What an acylphosphatase edge strand asks of a small binder

The target is an acylphosphatase from Lachnospiraceae, and the sequence shown may be one domain of it: MTIRRYYKVYGEVQAVGFRHFSKVVADEYHLTGYVRNEYDGSVTIEVQGEEDIVRNFLEEVEKVSYHIEISRFSWENLAICSQETSFSIL
The starting binder is a 94-residue miniprotein: RVEEYLKKIREAAKKGESVELKDDKKTERIRFKSKKGKSSKEELIKNLKEIKEQVDNPEKYPGVSPNLVEILKALREYAKEINDPEALKAAGLQ

This is the structural model for those sequences.
């Protein structure tokens, strides 16, 4: 089942490779979407693909690097974007 | 809603687990299990400081969850329950 999720992520999440590793994980699991640093120090992600992978996405990314520490995040399910073919670092 | 959040926070903090606190569409997930072996109290203090800053400064933190005020109230009540000076200070109660 394909789903799309919005994540807003707080913690030690900027300048720790989070966007890079998000792309690596997304490409490994054939997910689409984007990741963007925000000026308030948070990171915004929209990620789309297989439901179980999307639900566990942040956990998978956090496992990749010792320096990534997610303290809190908000999430919301979104409508899918059927024409999206890649995961982009913005 | 504060009482419901407090109940979930208390249970998650006791077990050292994450808690999900739901609004209409958005869900906040708060960690009480540290990646680096930090205690539930250390995670509580970190989240209190972060959430209080965001509630106190809404213009600096656009896009925060609308239920953050109620979450802060629940976290403050939990800080009072455990009566920890550092948690109370982080909550803005001392």
């Amino acid at each position: 089942m394909t789903i799309r999720r919005y994540y807003k992520v707080y913690g030690e999440v900027q300048a720790v490779g989070f966007r890079h590793f998000s792309k690596v994980v997304a490409d490994e699991y054939h997910l689409t979407g984007y990741v963007r640093n925000e000026y308030d120090g948070s990171v915004t992600i929209e990620v789309q693909g297989e439901e179980d992978i999307v639900r566990n996405f942040l956990e998978e990314v956090e496992k990749v690097s010792y320096h990534i520490e997610i303290s809190r995040f908000s999430w919301e399910n979104l409508a899918i974007c059927s024409q999206e073919t890649s995961f982009s670092i913005l | 809603r504060v009482e419901e959040y407090l109940k979930k926070i208390r249970e998650a903090a006791k077990k050292g687990e994450s808690v999900e606190l739901k609004d209409d569409k958005k869900t906040e997930r708060i960690r009480f299990k540290s990646k680096k072996g930090k205690s539930s109290k250390e995670e509580l203090i970190k989240n209190l400081k972060e959430i209080k800053e965001q509630v106190d400064n809404p213009e600096k933190y656009p896009g925060v969850s609308p239920n953050l005020v109620e979450i802060l109230k629940a976290l403050r009540e939990y800080a009072k329950e455990i009566n920890d000076p550092e948690a109370l200070k982080a909550a803005g109660l001392q």

Where does the binder sit? It lies mainly along the target strand running from Glu69 to Ser74, Trp75 and Glu76, with further contacts to the target's Tyr10, Asp40, Glu62 and the loop from Ser65 to Ile68. This surface is rich in acids, but it also offers a positive charge at Arg72 and aromatic rings at Tyr10, Tyr66, Phe73 and Trp75. The binder's second strand runs alongside, with backbone hydrogen bonds from its Thr27, Arg29 and Arg31 to the target's Trp75, Phe73 and Ser71. The binder's loops and its second helix supply most of the other contacts.

How far can the answers below be trusted? Structures and outcomes alike are computed, not measured, and whether any of these designs really binds is unknown. Each candidate is compared with the incumbent, the best design so far.

The binder's Lys35, in a loop, hydrogen-bonds to the backbone of the target's Glu62, Ser65 and Ile68 and lies against Glu62. Does the candidate with methionine in place of Lys35 still hold onto the target as well as before?

Yes, about as well, by prediction, and the incumbent stays. Met35 gives up those hydrogen bonds and rests on the target's Lys63 instead, while the binder's Asn47 gains a hydrogen bond to the backbone of the target's Ser71. That new bond may help offset the loss.

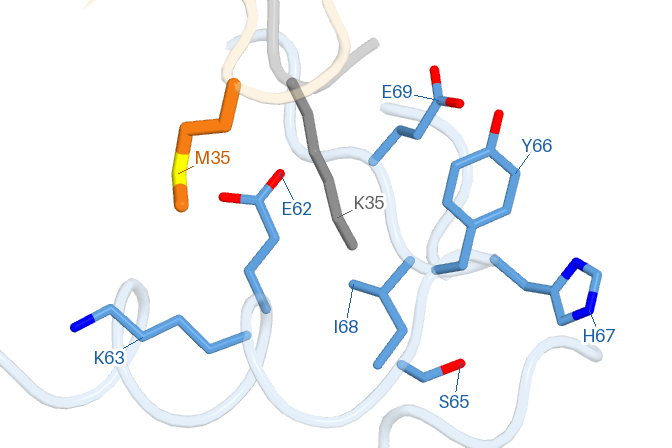
Methionine in place of the binder's Lys35 (old side chain gray, new one orange), with the target's Glu62, Lys63, Ser65, Tyr66, His67, Ile68 and Glu69 in blue. These views use one predicted model apiece and draw its polar contacts as dashes; the text goes by what most predictions agree on, which may be fewer bonds.

Lys25 of the binder sits in a loop, against the target's Glu76. What does phenylalanine in place of Lys25 do to binding?

It is predicted to impair it, so the incumbent is kept. Phe25 makes only slight contact with the target's Glu76. A likely reason is charge: lysine is positive and suits an acid, while phenylalanine has no charge to offer.

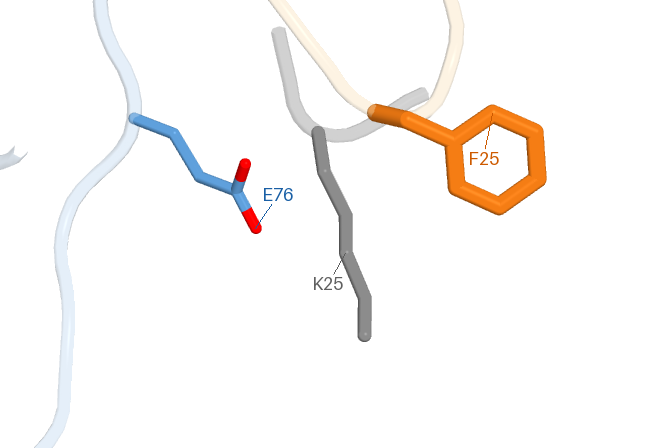
Phenylalanine in place of the binder's Lys25, with the target's Glu76.

On the binder's second helix, Gln54 rests on the target's Tyr10 and hydrogen-bonds to the target's Arg72. Does aspartate in place of Gln54 make the association less stable?

Yes, much less stable in the model, and the incumbent remains. The candidate isn't placed reliably on the target, so its contacts can't be read. Aspartate's negative charge might seem suited to Arg72, so charge doesn't explain the result; its shorter reach may.

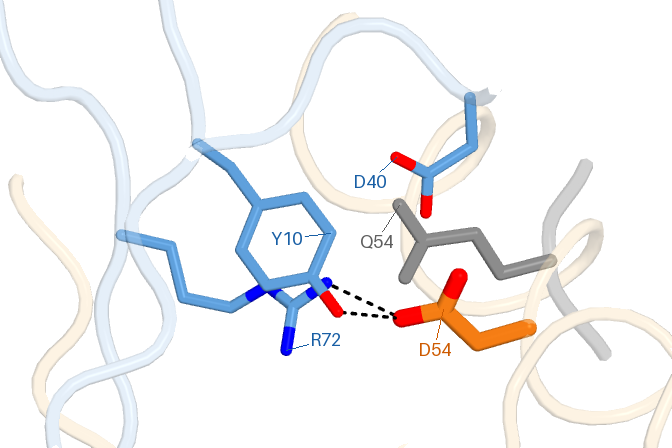
Aspartate in place of the binder's Gln54, with the target's Tyr10, Asp40 and Arg72.

Glu28, on the binder's second strand, forms a salt bridge with the target's Arg72 and touches the target's Ser74. Is the candidate with tyrosine in place of Glu28 worse at binding than the incumbent?

Yes, it is predicted to be far worse, and it is set aside. Here too the modelled placement is too uncertain to read contacts from. Tyrosine is uncharged, so losing the ionic partner of Arg72 is a plausible cause.

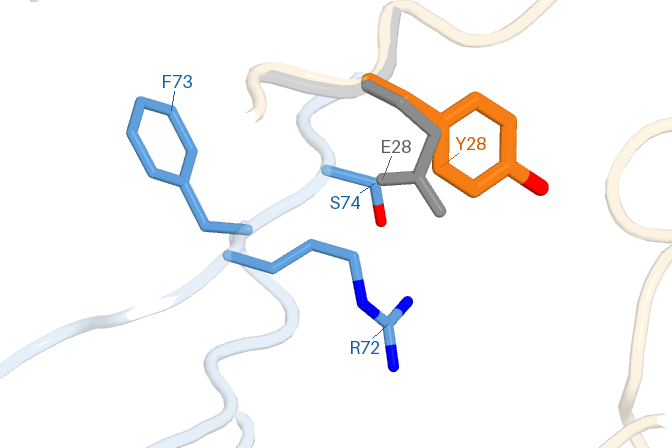
Tyrosine in place of the binder's Glu28, with the target's Arg72, Phe73 and Ser74.

One residue along the same strand, the binder's Arg29 pairs backbone to backbone with the target's Phe73 and also lies against it. Does methionine in place of Arg29 damage binding?

It doesn't; predicted binding is about the same, and the incumbent stays. Met29 keeps both the pairing and the contact with Phe73. Since the hydrogen bond belongs to the backbone, it probably depends little on this change of side chain.

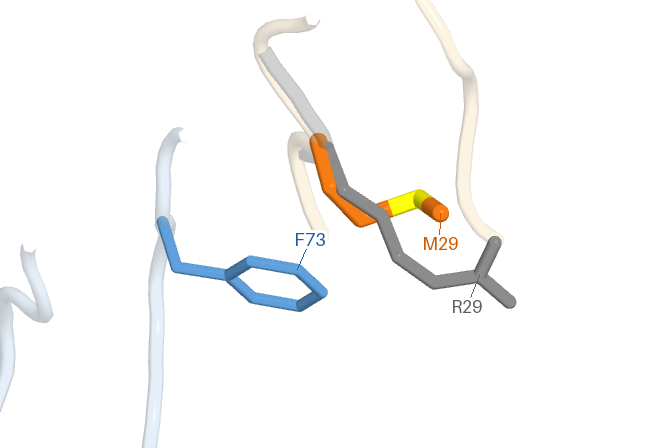
Methionine in place of the binder's Arg29, with the target's Phe73.

The binder's Ser65, in a loop, makes only slight contact with the target's Ser74. Does the candidate with alanine in place of Ser65 hold on as well as before?

Yes, and better, according to the prediction; this candidate becomes the incumbent. The contact at position 65 itself hardly changes. The gains appear elsewhere in the binder, where Glu20 now hydrogen-bonds to the target's Trp75 and Glu28 to the target's Ser74. These may account for the improvement, though how the alanine brings them about isn't clear.

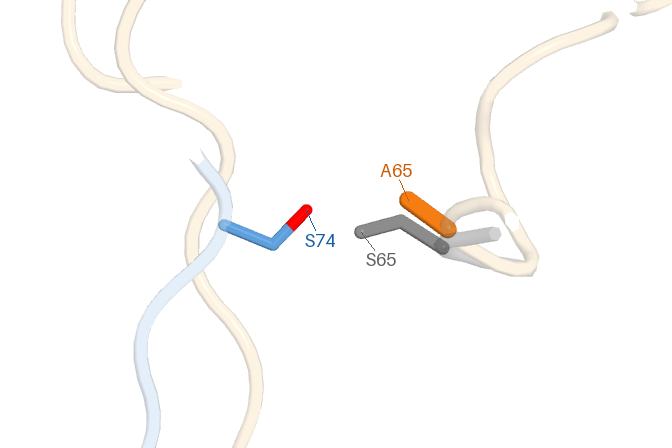
Alanine in place of the binder's Ser65, with the target's Ser74.

In the new incumbent, the binder's Arg29 still pairs with the target's Phe73 and lies against it. What does tyrosine in place of Arg29 do to binding?

It is expected to weaken it, and the incumbent is retained. Tyr29 keeps the same pairing and contact, so the local picture doesn't explain the result. Elsewhere the binder's Glu20 loses its hydrogen bond to the target's Trp75, and Lys46 its salt bridge with Glu69. New contacts from Ser34 to Glu69 and from Lys36 to Glu12 evidently don't make up for this in the model.

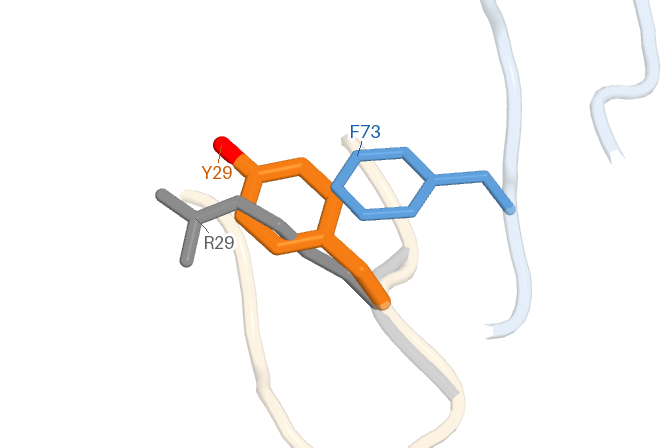
Tyrosine in place of the binder's Arg29, with the target's Phe73.

Glu28 of the binder now has a salt bridge with the target's Arg72, a hydrogen bond to Ser74 and close contact with both. Does methionine in place of Glu28 make the association less stable?

Yes, far less stable by prediction, so the incumbent holds its place. Met28 still touches the target's Arg72 and Ser74, and adds Phe73, but it loses the salt bridge and the hydrogen bond. As with tyrosine here, the missing negative charge is the likely problem.

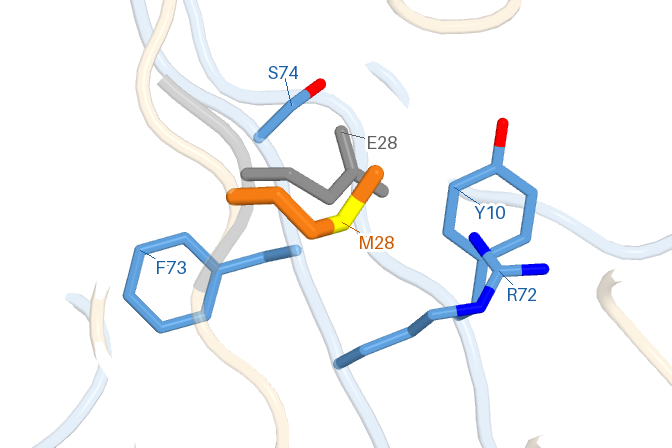
Methionine in place of the binder's Glu28, with the target's Tyr10, Arg72, Phe73 and Ser74.

The binder's Gln54 still lies on the target's Tyr10 and hydrogen-bonds to Arg72. Is the candidate with glycine in place of Gln54 worse than the incumbent?

Yes, it is predicted to be far worse, and it goes no further. Gly54 has no steady contact with the target, as expected of a residue without a side chain to reach out. The binder's Glu20, Lys26 and Glu28 also lose contacts, with the target's Trp75, Glu76 and Arg72 respectively.

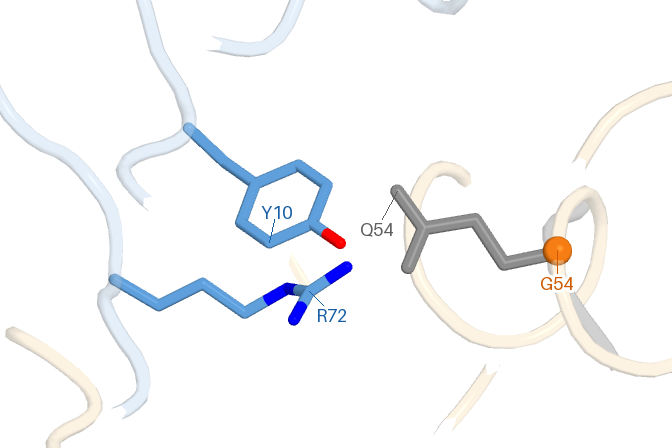
Glycine in place of the binder's Gln54, with the target's Tyr10 and Arg72.

Lys38, in a binder loop, lies near the target's Glu69 with little contact. Does tyrosine in place of Lys38 damage binding?

It doesn't; binding is predicted to hold steady, and the incumbent is unchanged. Tyr38 touches Glu69 just as lightly, and the binder's Lys46 loses its contact with the target's Ser71. With so little contact before or after, position 38 probably carries little weight.

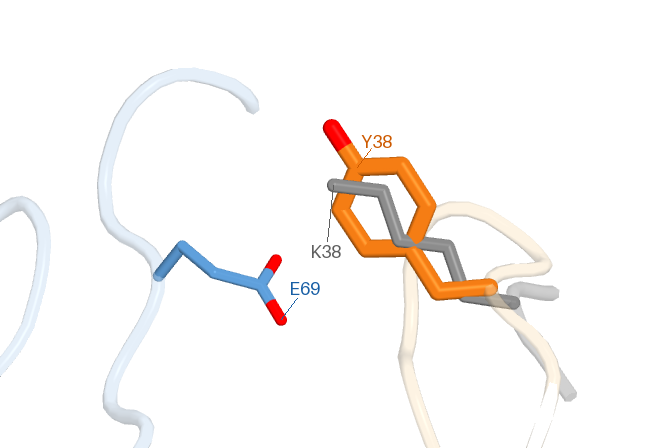
Tyrosine in place of the binder's Lys38, with the target's Glu69.

On the binder's second strand, Lys26 lies against the target's Glu76. Does the candidate with asparagine in place of Lys26 hold on as well as before?

No, it is predicted to hold on less well, and the incumbent stays. Asn26 makes only glancing contact with the target's Ser74, Trp75 and Glu76. It is shorter than lysine and uncharged, which probably suits Glu76 less. Glu20 and Lys46 of the binder also lose contacts, while Ser34 gains a hydrogen bond to the target's Glu69.

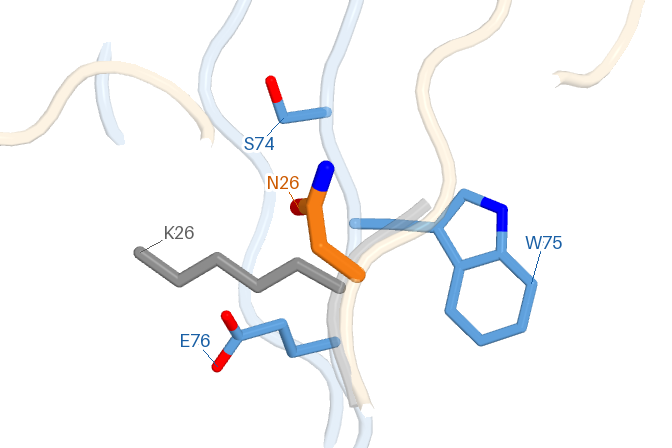
Asparagine in place of the binder's Lys26, with the target's Ser74, Trp75 and Glu76.

The binder's Gly63, in a loop, just grazes the target's Lys8 and Tyr10. What does glutamate in place of Gly63 do to binding?

It is modelled as impairing it, and the incumbent is kept. Glu63 has only a light contact with Lys8 and none with Tyr10. An acid near a lysine might be expected to help, so the contacts don't explain this result.

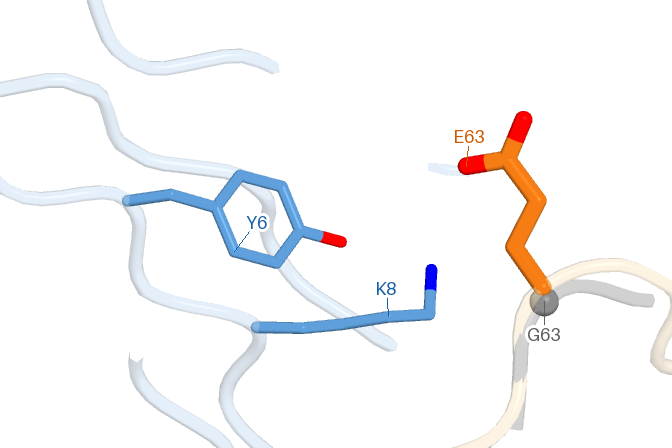
Glutamate in place of the binder's Gly63, with the target's Tyr6 and Lys8.

Leu68, on the binder's third helix, has slight contact with the target's Arg72. Does glutamine in place of Leu68 make the association less stable?

Yes, much less stable, the prediction says, and the incumbent remains. Gln68 touches Arg72 as slightly as leucine did, so the local contact can't account for so large a drop. The binder does lose two contacts elsewhere, Glu20 with the target's Trp75 and Lys46 with Glu69.

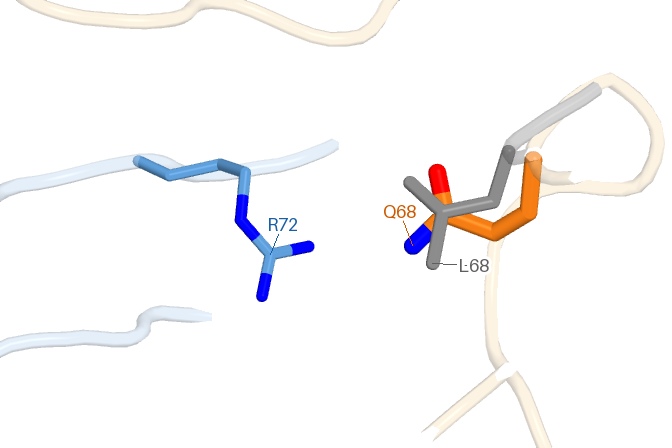
Glutamine in place of the binder's Leu68, with the target's Arg72.

What if the replacement at this position is nonpolar? Is the candidate with methionine in place of the binder's Leu68, which only skims the target's Arg72, worse than the incumbent?

Yes, it is predicted to be worse, and the leucine stays. Met68 lies more firmly on Arg72, but the binder's Glu28 loses its close contact with that arginine and Glu50 loses its salt bridge. The methionine may be crowding better-suited partners of Arg72.

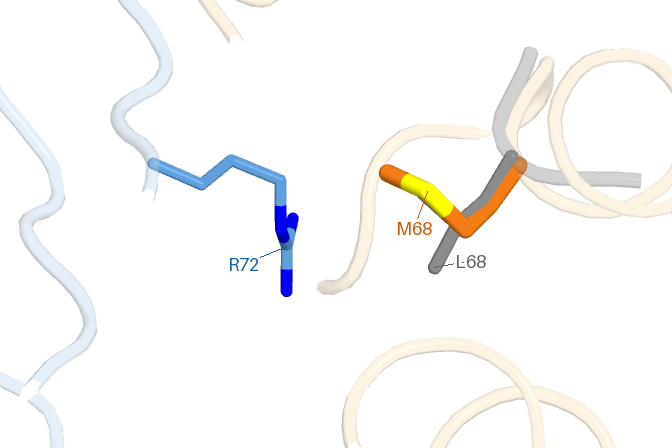
Methionine in place of the binder's Leu68, with the target's Arg72.

Lys36, in a binder loop, rests on the target's Tyr66 and forms a salt bridge with Glu69. Does leucine in place of Lys36 damage binding?

It doesn't; predicted binding is about the same, and the incumbent is kept. Leu36 loses the salt bridge and the contact with Tyr66, but lies against Glu69. The salt bridge therefore seems to add little in the model, perhaps because other lysines of the binder lie close to the same acid.

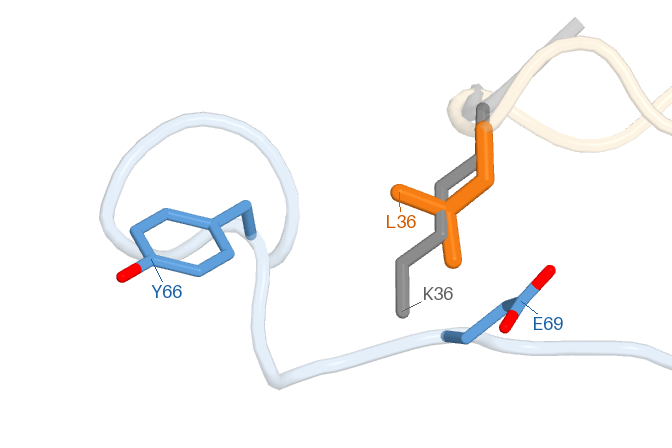
Leucine in place of the binder's Lys36, with the target's Tyr66 and Glu69.

On the binder's second helix, Glu50 touches the target's Tyr10, hydrogen-bonds to Ser71 and forms a salt bridge with Arg72. Does the candidate with methionine in place of Glu50 hold on as well as before?

Yes, and better, by prediction, so it becomes the incumbent. Met50 keeps only the contact with Tyr10, and the binder's Lys46 loses its contact with Ser71. A nonpolar side chain may simply suit the aromatic ring better, while the binder's Glu28 still serves Arg72.

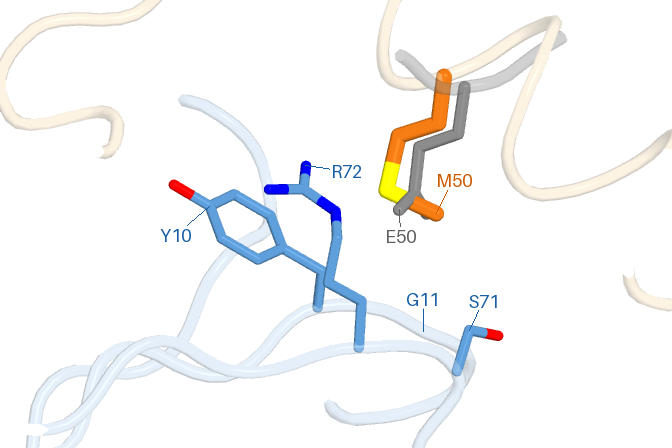
Methionine in place of the binder's Glu50, with the target's Tyr10, Gly11, Ser71 and Arg72.

Glu43, on the same binder helix, sits close to the target's Glu69, one negative charge near another. What does methionine in place of Glu43 do to binding?

It is predicted to enhance it, and this candidate takes over as the incumbent. Met43 lies against the target's Ser71, and the likely gain is relief from repulsion. The binder's Lys36 and Lys46 also form salt bridges with the target's Glu12, and Ser34 hydrogen-bonds to Glu69, though Arg31 loses its contact with Ser71.

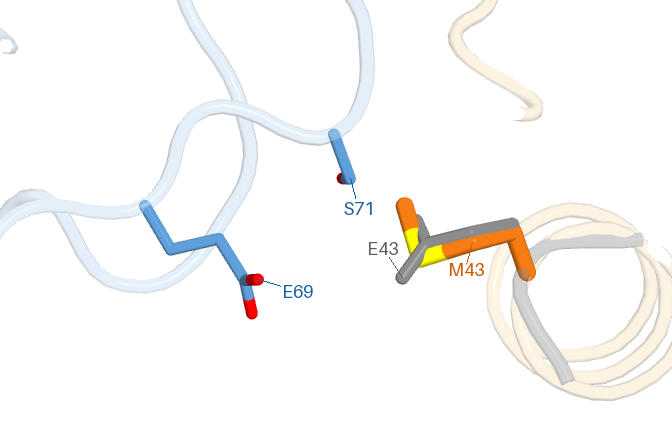
Methionine in place of the binder's Glu43, with the target's Glu69 and Ser71.

The binder's Gln54 now has its hydrogen bond to the target's Arg72 as its main contact. Does serine in place of Gln54 make the association less stable?

Yes, it is computed to be less stable, and the incumbent stands. Ser54 only brushes Arg72 and makes no hydrogen bond to it. Serine is polar too, so its shorter reach is the likelier fault. The binder's Glu28 also loses close contact with Arg72, while Arg31 regains its contact with Ser71.

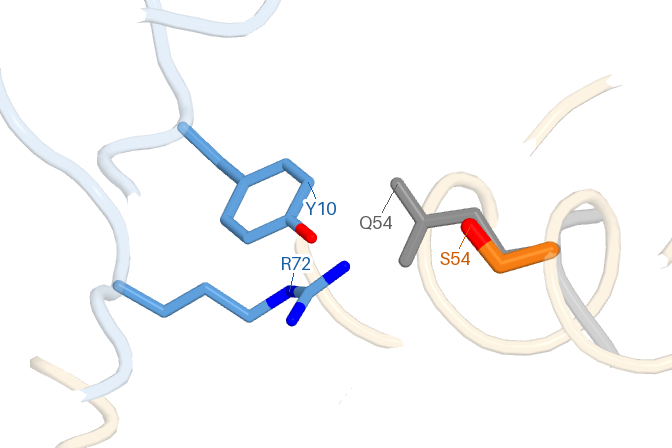
Serine in place of the binder's Gln54, with the target's Tyr10 and Arg72.

The binder's Lys35 hydrogen-bonds to the backbone of the target's Glu62, Ser65 and Ile68, and touches Glu62, Tyr66 and Glu69. Is the candidate with histidine in place of Lys35 worse than the incumbent?

No, it is predicted to be equivalent, and the incumbent is kept. His35 hydrogen-bonds to Glu62 and to the backbone of Ile68 and still touches Glu62 and Glu69, while the binder's Lys38 now lies against Glu69. Enough polar contact probably survives to keep the balance.

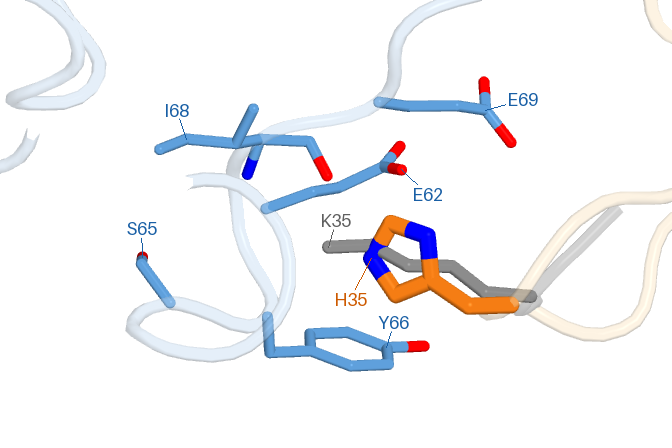
Histidine in place of the binder's Lys35, with the target's Glu62, Ser65, Tyr66, Ile68 and Glu69.

Which design is the best overall? It is the one carrying three substitutions, alanine in place of Ser65, methionine in place of Glu50 and methionine in place of Glu43, and it is predicted to be far better than the start: RVEEYLKKIREAAKKGESVELKDDKKTERIRFKSKKGKSSKEMLIKNLKMIKEQVDNPEKYPGVAPNLVEILKALREYAKEINDPEALKAAGLQ

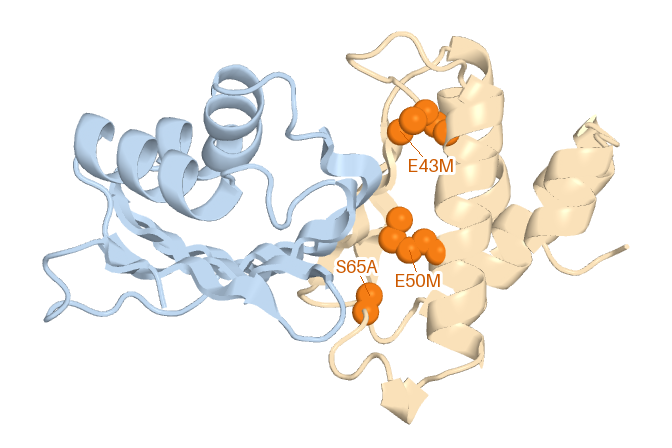
The whole final complex, with the target pale blue, the binder pale orange and the side chains that differ from the start shown as orange spheres.

What, then, does this target want from a binder? The predictions favor a strand laid along the target's Ser71 to Trp75, with a glutamate at binder position 28 to meet Arg72; neither tyrosine nor methionine replaces it. They favor glutamine at position 54, where aspartate, glycine and serine all do worse, which points to a side chain long enough to reach Arg72. Lysines at 25 and 26 suit the acidic Glu76, and the one uncharged replacement tried at each is predicted to be worse.

On the second helix, the predictions favor methionine at 50, over the target's Tyr10, and at 43, where a glutamate would face the target's Glu69. Not every polar contact is worth keeping, since position 50 improves while giving up a salt bridge. Alanine at 65 also helps, for reasons that are less clear.

Where is there freedom? Positions 35, 36 and 38 accept the changes tried with little predicted effect, and 29 accepts methionine but not tyrosine. What is best avoided? The predictions speak against an acid close to Glu69, an uncharged residue at 28, a short side chain at 54, and changes to Leu68 or Gly63, although the contacts only partly explain the last two. Thr27 and Arg31 make prominent contacts but are never varied, so their importance is only inferred.